# Reading edits to a nanobody against a VOC domain-containing protein

The target is a VOC domain-containing protein, possibly just one domain of it. The site spans several β-strands and nearby loops, mixing hydrophobic and charged side chains.

Target sequence: MISHVFTGIQDFEKSFSFYSPLMTELGLVLKFKDAGKPWAGWMSADQPRPLFVIGKPYNGEAAQHGNGQMVALLAASRATVQRAYDAALAHGGTCEGPPGLRPQYHPNYYGAYFRDPDGNKLCVCCHHEEADAG

Starting nanobody (VHH): QVQLVESGGGVVQPGRSLRLSCAASGFTFSDYYMGWYRQAPGKQRELVASIFLDPDTTNYADSVKGRFTISRDNSKNTMYLQMNSLKPEDTAVYYCATDRWEIFGDKTYWGQGTQVTVSS

Predicted complex (target, then binder):
Amino acid sequence: MISHVFTGIQDFEKSFSFYSPLMTELGLVLKFKDAGKPWAGWMSADQPRPLFVIGKPYNGEAAQHGNGQMVALLAASRATVQRAYDAALAHGGTCEGPPGLRPQYHPNYYGAYFRDPDGNKLCVCCHHEEADAG
Amino acid sequence: QVQLVESGGGVVQPGRSLRLSCAASGFTFSDYYMGWYRQAPGKQRELVASIFLDPDTTNYADSVKGRFTISRDNSKNTMYLQMNSLKPEDTAVYYCATDRWEIFGDKTYWGQGTQVTVSS
């Protein structure tokens, strides 16, 4: 369904420092990193698509985040959602909603929301049933 | 310019081994995912093995798991494919490749290929 997502960023080293540990927690692997362009892309180890790509906008203008746009990344477990959120905040992200159940979506939705250093909104979520964490 | 040059192909008997090499130039080799593909006569080109920037992260086609090993040496800008227990079904032209992100999406760069023939 989705070939790739391209997320516009301004400061490559700052953005890479944010995305690298986040992607590691999500079990995604770095497919390429080219600081001269600049861009970097991640994928699942066993699936060639989709790619998550960061880079400067193609038209050369400053990166701008879109109001109401969000990319939601799947996490394997609620513990992974927590670790990904902690990594994002530790590396320059901004909280938009701490990890927790969001039953207004469905009973097992466990998600966290944050922005990258350029203000691009992200979600990390898990849909699986799990035993209650106290 | 990106250049990929395969070597190490040949004619071998079933059960024997070959080691393919892919020498890379024109880009920062250590920054990119690399792969080996093969194309048998009358068939589509298929991924055989791939290796990520972290060389411990690899994938293999089911038909070669346990027999083939992909590796890379970033100090020599070279990727390898160790092919053990070769079968007639492994007969193909083998290509090294890398995907690079370009303006309109990613683009795959290919070597010219090296022939591997497994026959009595």

All structures and binding effects here are computed, and confirming them would take experiments. Numbering is sequential along each chain, and residues belong to the nanobody unless marked as the target's. Each mutant is made from, and compared with, the best design so far, called the template.

## p.Tyr33Ile

What happens when isoleucine replaces this CDR1 tyrosine?

Result: The modelled interaction gets weaker. Tyr33 rests against target Lys31, and their backbones share a hydrogen bond. The mutant cannot be placed reliably, so its contacts are unknown.

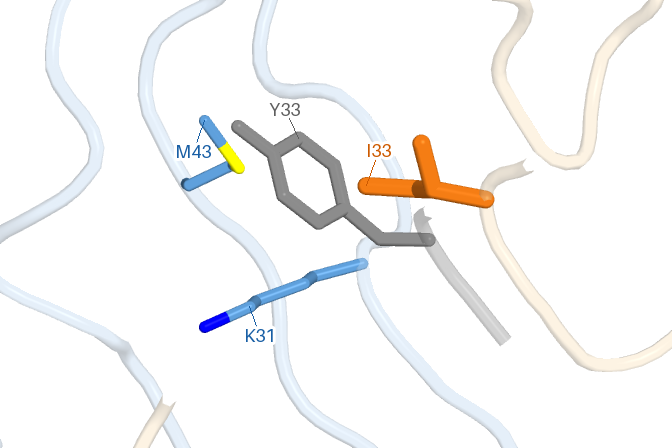
Close-up of p.Tyr33Ile, with the old side chain gray, the new one orange, and target Lys31 and Met43 blue. These views use one predicted model apiece and draw its polar contacts as dashes; the text follows the consensus of the predictions, so the two can differ.

## p.Tyr33Pro

How does proline fare at the same position?

Result: It is predicted to be deleterious. No dependable pose emerges, but proline lacks an amide hydrogen and restricts the backbone, which may disturb the pairing with target Lys31.

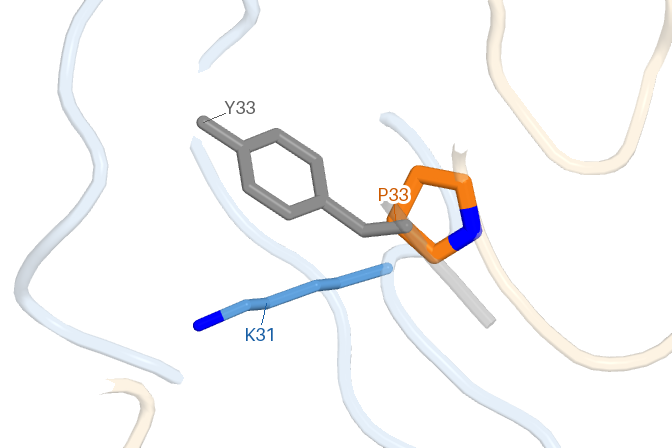
The p.Tyr33Pro edit beside target Lys31.

## p.Asp31Asn

Does exchanging an acid for an amide in CDR1 matter?

Result: The mutant is superior by the score and becomes the template. Asn31 keeps aspartate's packing and backbone pairing with target Lys33 and adds a hydrogen bond to that residue's backbone. An amide can donate hydrogen bonds where a carboxylate cannot, which probably outweighs Tyr32's lost packing against target Asp34.

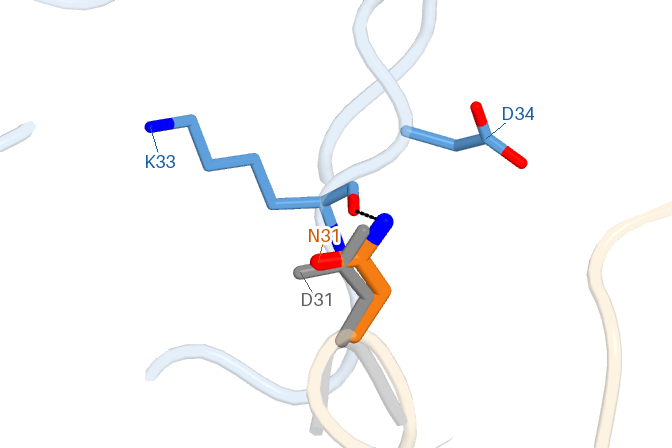
The p.Asp31Asn edit with target Lys33 and Asp34.

## p.Ile103Tyr/p.Asp106Glu

What do an aromatic ring and a longer acid do in CDR3?

Result: The modelled interaction gets much stronger, and both edits enter the template. Ile103 meets only target Tyr58, whereas Tyr103 also reaches target Phe6, Trp39 and Pro57 and hydrogen-bonds to the backbone of target Lys56. Glu106 retains aspartate's salt bridges to target Lys31 and Arg49. The new contacts suggest that tyrosine suits this aromatic patch, but neither edit is tested alone.

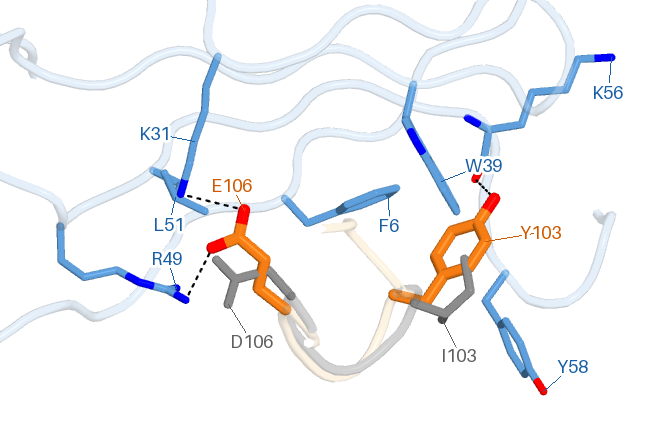
The p.Ile103Tyr/p.Asp106Glu edits among target Phe6, Lys31, Trp39, Arg49, Lys56 and Tyr58.

## p.Leu53Val

What follows from shortening this CDR2 side chain?

Result: The edit is predicted to be neutral, and the template keeps leucine. Valine still touches target Leu30 but gives up target Lys31 and Phe32, so those contacts seem to add little here.

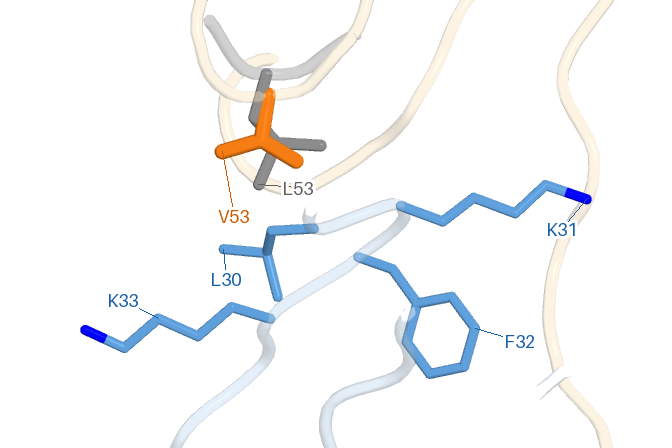
The p.Leu53Val edit along target Leu30 to Lys33.

## p.Tyr32Gln/p.Phe52Gly

How does the design respond to replacing a ring in both CDR1 and CDR2?

Result: It is far inferior by the score. Tyr32 lies against target Phe32 and hydrogen-bonds to target Asp34, while glutamine only grazes target Lys31 and Phe32. Gly52 loses phenylalanine's packing with target Val29 and Met43, and Asn59's bond to target Ala45 also goes. Either missing ring could be responsible.

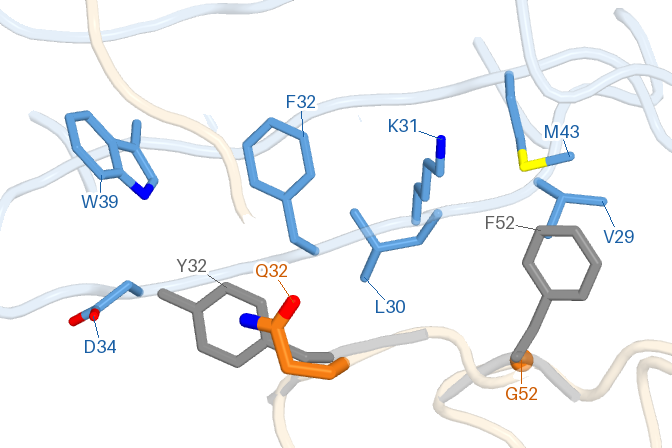
The p.Tyr32Gln/p.Phe52Gly edits with target Val29, Phe32, Asp34 and Met43.

## p.Thr57Gly

What is the effect of removing this CDR2 side chain?

Result: The edit is predicted to be beneficial and joins the template. Threonine's contact with target Val29 disappears, but Phe52 gains target Leu30. Leu53 forms a backbone hydrogen bond with that same leucine and trades target Lys31 for Lys33. Glycine's small size or flexibility may let the loop settle against the strand.

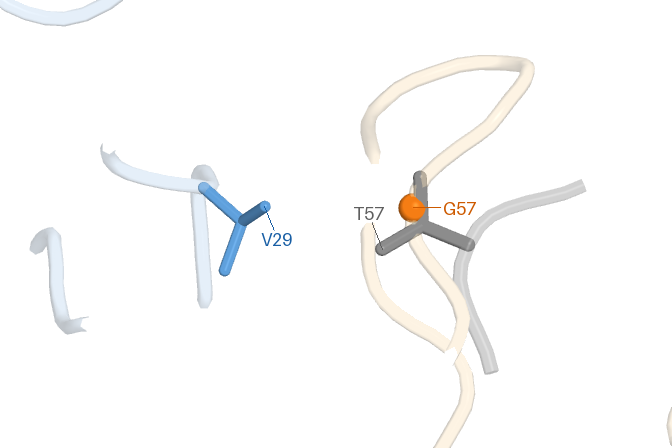
The p.Thr57Gly edit beside target Val29.

## p.Gly57Thr/p.Tyr103His

What if threonine returns to CDR2 while histidine enters CDR3?

Result: The modelled interaction weakens. Thr57 merely brushes target Val29, and Leu53's backbone bond to target Leu30 is lost. His103 keeps target Trp39 and Tyr58 but loses target Phe6, Lys56 and Pro57. Both edits may contribute, despite a new hydrogen bond from Phe104's backbone to target His4.

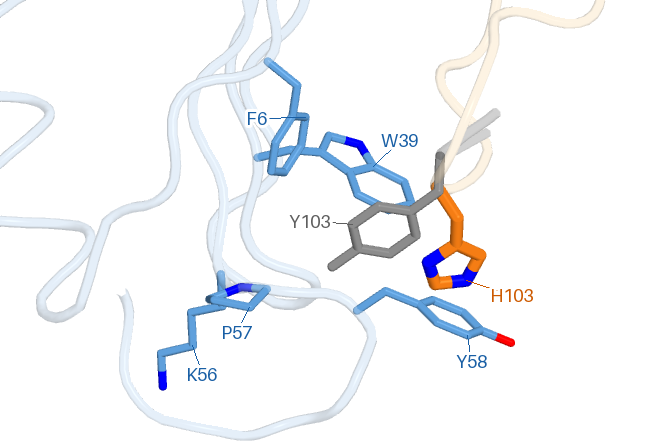
The p.Tyr103His edit among target Phe6, Trp39, Lys56, Pro57 and Tyr58.

## p.Gly57Val

How does valine compare with glycine in CDR2?

Result: By the score, valine is inferior. It gains contact with target Val29, yet Phe52's packing and Leu53's backbone bond with target Leu30 vanish. Valine and threonine are both β-branched and may hinder the loop in the same way.

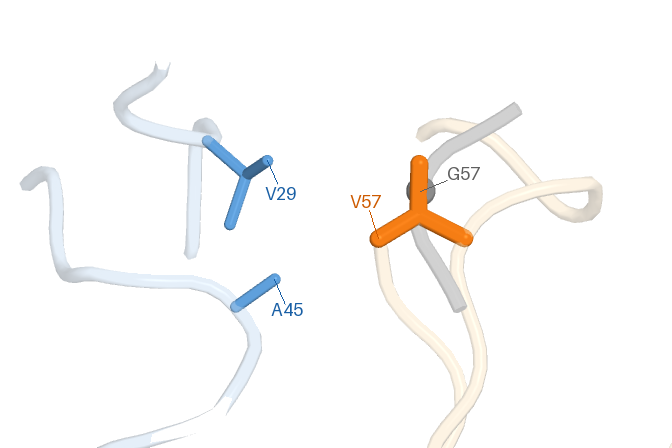
The p.Gly57Val edit with target Val29 and Ala45.

## p.Phe104Tyr

Does adding a hydroxyl to this CDR3 ring matter?

Result: The modelled interaction is essentially unchanged, so phenylalanine stays. Either ring sits against target Tyr58, and the hydroxyl finds no new partner.

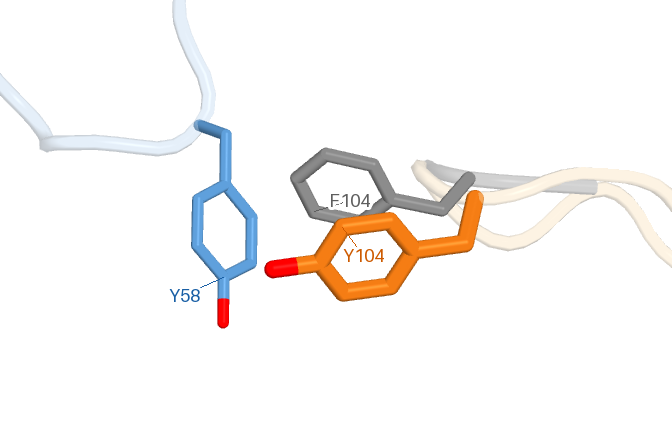
The p.Phe104Tyr edit beside target Tyr58.

## p.Leu53Tyr/p.Asp54Met

What comes of enlarging neighbouring CDR2 residues?

Result: The pair is predicted to be strongly deleterious. In the template, Leu53 and Asp54 both hydrogen-bond to the backbone of target Leu30. The mutant has no trustworthy pose, so crowding by tyrosine and loss of aspartate's polar contact remain conjectures.

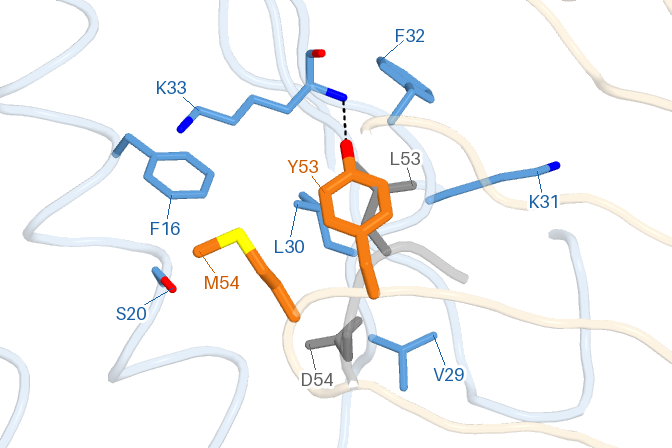
The p.Leu53Tyr/p.Asp54Met edits along target Val29 to Lys33.

## p.Tyr32Leu/p.Tyr33Phe

How do nonpolar replacements for both CDR1 tyrosines fare?

Result: The modelled interaction gets much weaker. The template's Tyr32 hydrogen-bonds to target Asp34 and Trp39, which a leucine side chain cannot do. Phe33 could in principle keep the backbone pairing with target Lys31, but the pose is uncertain and the two effects cannot be separated.

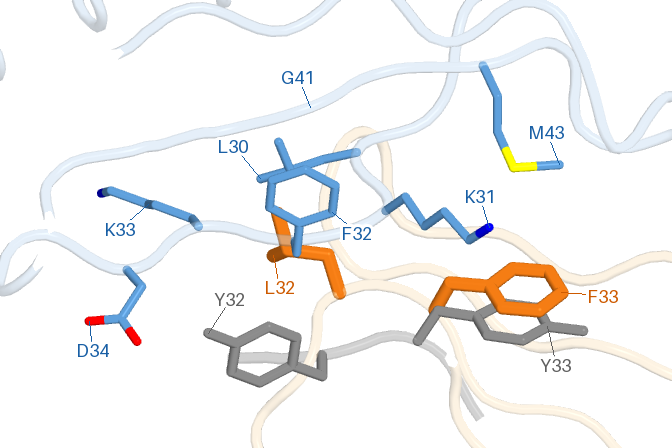
The p.Tyr32Leu/p.Tyr33Phe mutant laid onto the template's pose, along target Leu30 to Asp34.

## p.Trp101Gly

What is the effect of removing this CDR3 side chain?

Result: This mutant is far inferior by the score. Trp101 spans target His4, Phe6, Phe32, Trp39, Leu51 and Val53, while glycine scarcely reaches target Phe32 and Trp39. Phe104 takes over Tyr103's contacts with target Phe6 and Trp39, but apparently cannot replace the broad indole on this largely hydrophobic surface.

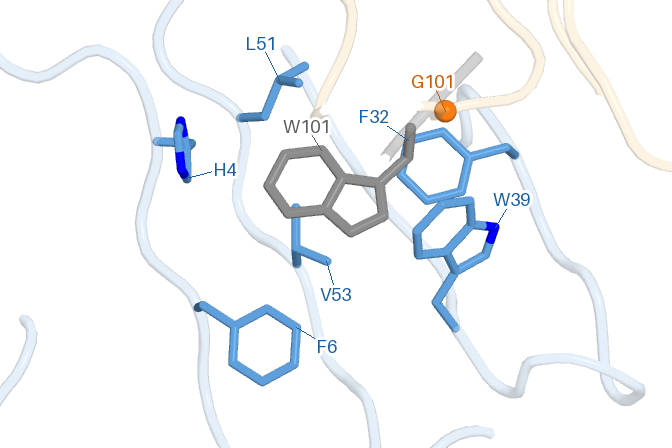
The p.Trp101Gly edit among target His4, Phe6, Phe32, Trp39, Leu51 and Val53.

## p.Leu53Tyr

What does tyrosine do here when Asp54 is retained?

Result: The edit is predicted to be strongly deleterious. Tyr53 touches target Leu30 but loses leucine's backbone bond to it and the packing with target Phe32 and Lys33. Asp54 picks up that backbone pairing, while Phe52 loses target Leu30 and Met43. Since valine is tolerated in an earlier template, excess bulk is a plausible cause.

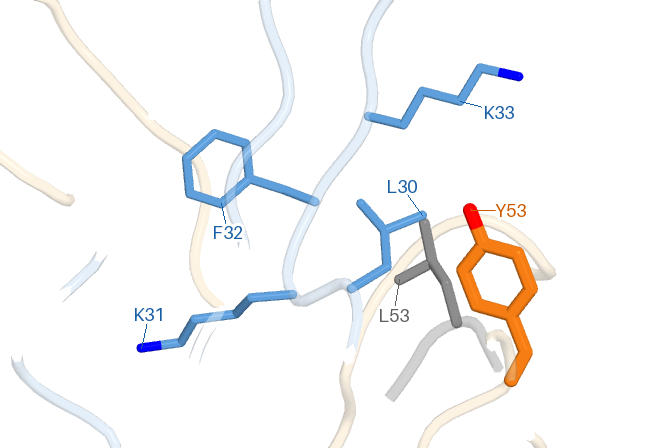
The p.Leu53Tyr edit along target Leu30 to Lys33.

## p.Tyr32Ala/p.Trp101Phe

What happens when side chains shrink in both CDR1 and CDR3?

Result: A much weaker modelled interaction follows. The mutant's placement is unreliable, but alanine lacks the hydroxyl that could bond to target Asp34 and Trp39, and phenylalanine offers less surface to the patch around target Phe6. Neither edit can be singled out.

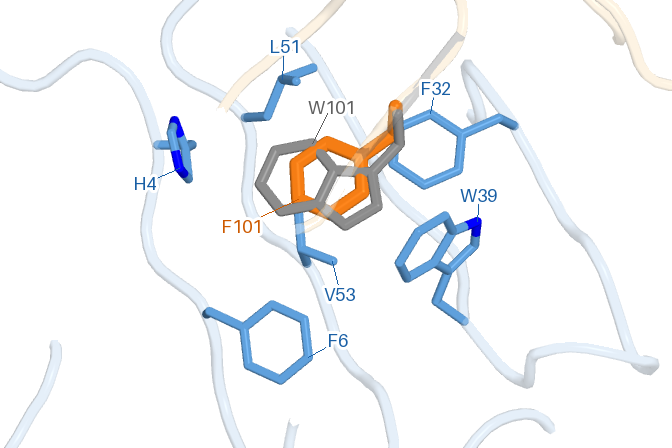
The p.Trp101Phe edit among target His4, Phe6, Phe32, Trp39, Leu51 and Val53.

## p.Tyr32Trp/p.Asp99Trp

How does the design respond to new tryptophans in CDR1 and CDR3?

Result: It is inferior by the score. Trp32 keeps target Phe32 but loses the hydrogen bonds to target Asp34 and Trp39. Trp99 lies against target Lys31, Phe32 and Leu51, but that lysine loses its salt bridges from both Asp99 and Glu106. The added packing seemingly fails to repay the lost polar contacts.

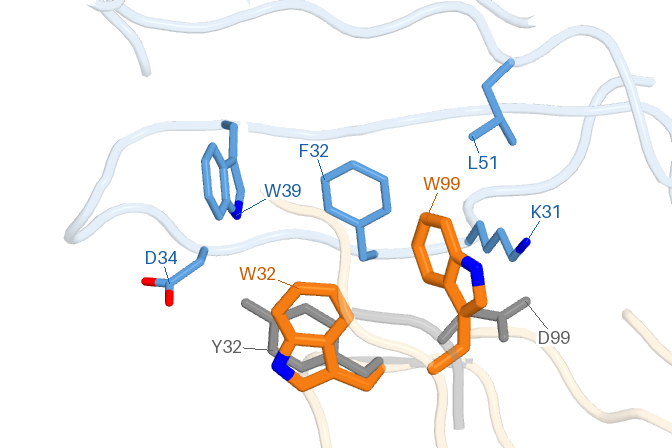
The p.Tyr32Trp/p.Asp99Trp edits with target Lys31, Phe32, Asp34, Trp39 and Leu51.

## What this target wants from a binder

The best design overall carries p.Asp31Asn/p.Thr57Gly/p.Ile103Tyr/p.Asp106Glu. It is far superior to the start by the score, and its interface is predicted with confidence.

Final sequence: QVQLVESGGGVVQPGRSLRLSCAASGFTFSNYYMGWYRQAPGKQRELVASIFLDPDGTNYADSVKGRFTISRDNSKNTMYLQMNSLKPEDTAVYYCATDRWEYFGEKTYWGQGTQVTVSS

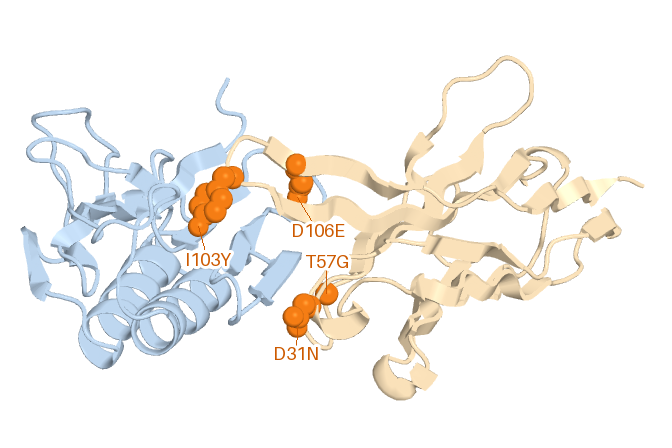
The whole final complex, with the target pale blue, the nanobody pale orange and side chains that differ from the start as orange spheres.

The predictions favor backbone pairing with target Leu30, Lys31 and Lys33, supplied by Leu53, Tyr33 and Asn31. Around that pairing, they favor an amide at nanobody position 31, tyrosines at 32 and 33, a modest aliphatic residue at 53 and glycine at 57.

In CDR3, they favor tryptophan at 101 on the target's hydrophobic surface, while 104 accepts phenylalanine or tyrosine. Tyr103, acids at 99 and 106 facing target Lys31, and Phe52 in CDR2 also appear useful, though that evidence comes from paired edits.

The predictions argue against isoleucine or proline at 33, tyrosine at 53, β-branched residues at 57, stripping the ring from 101, and trading hydrogen bonds or salt bridges for bulk.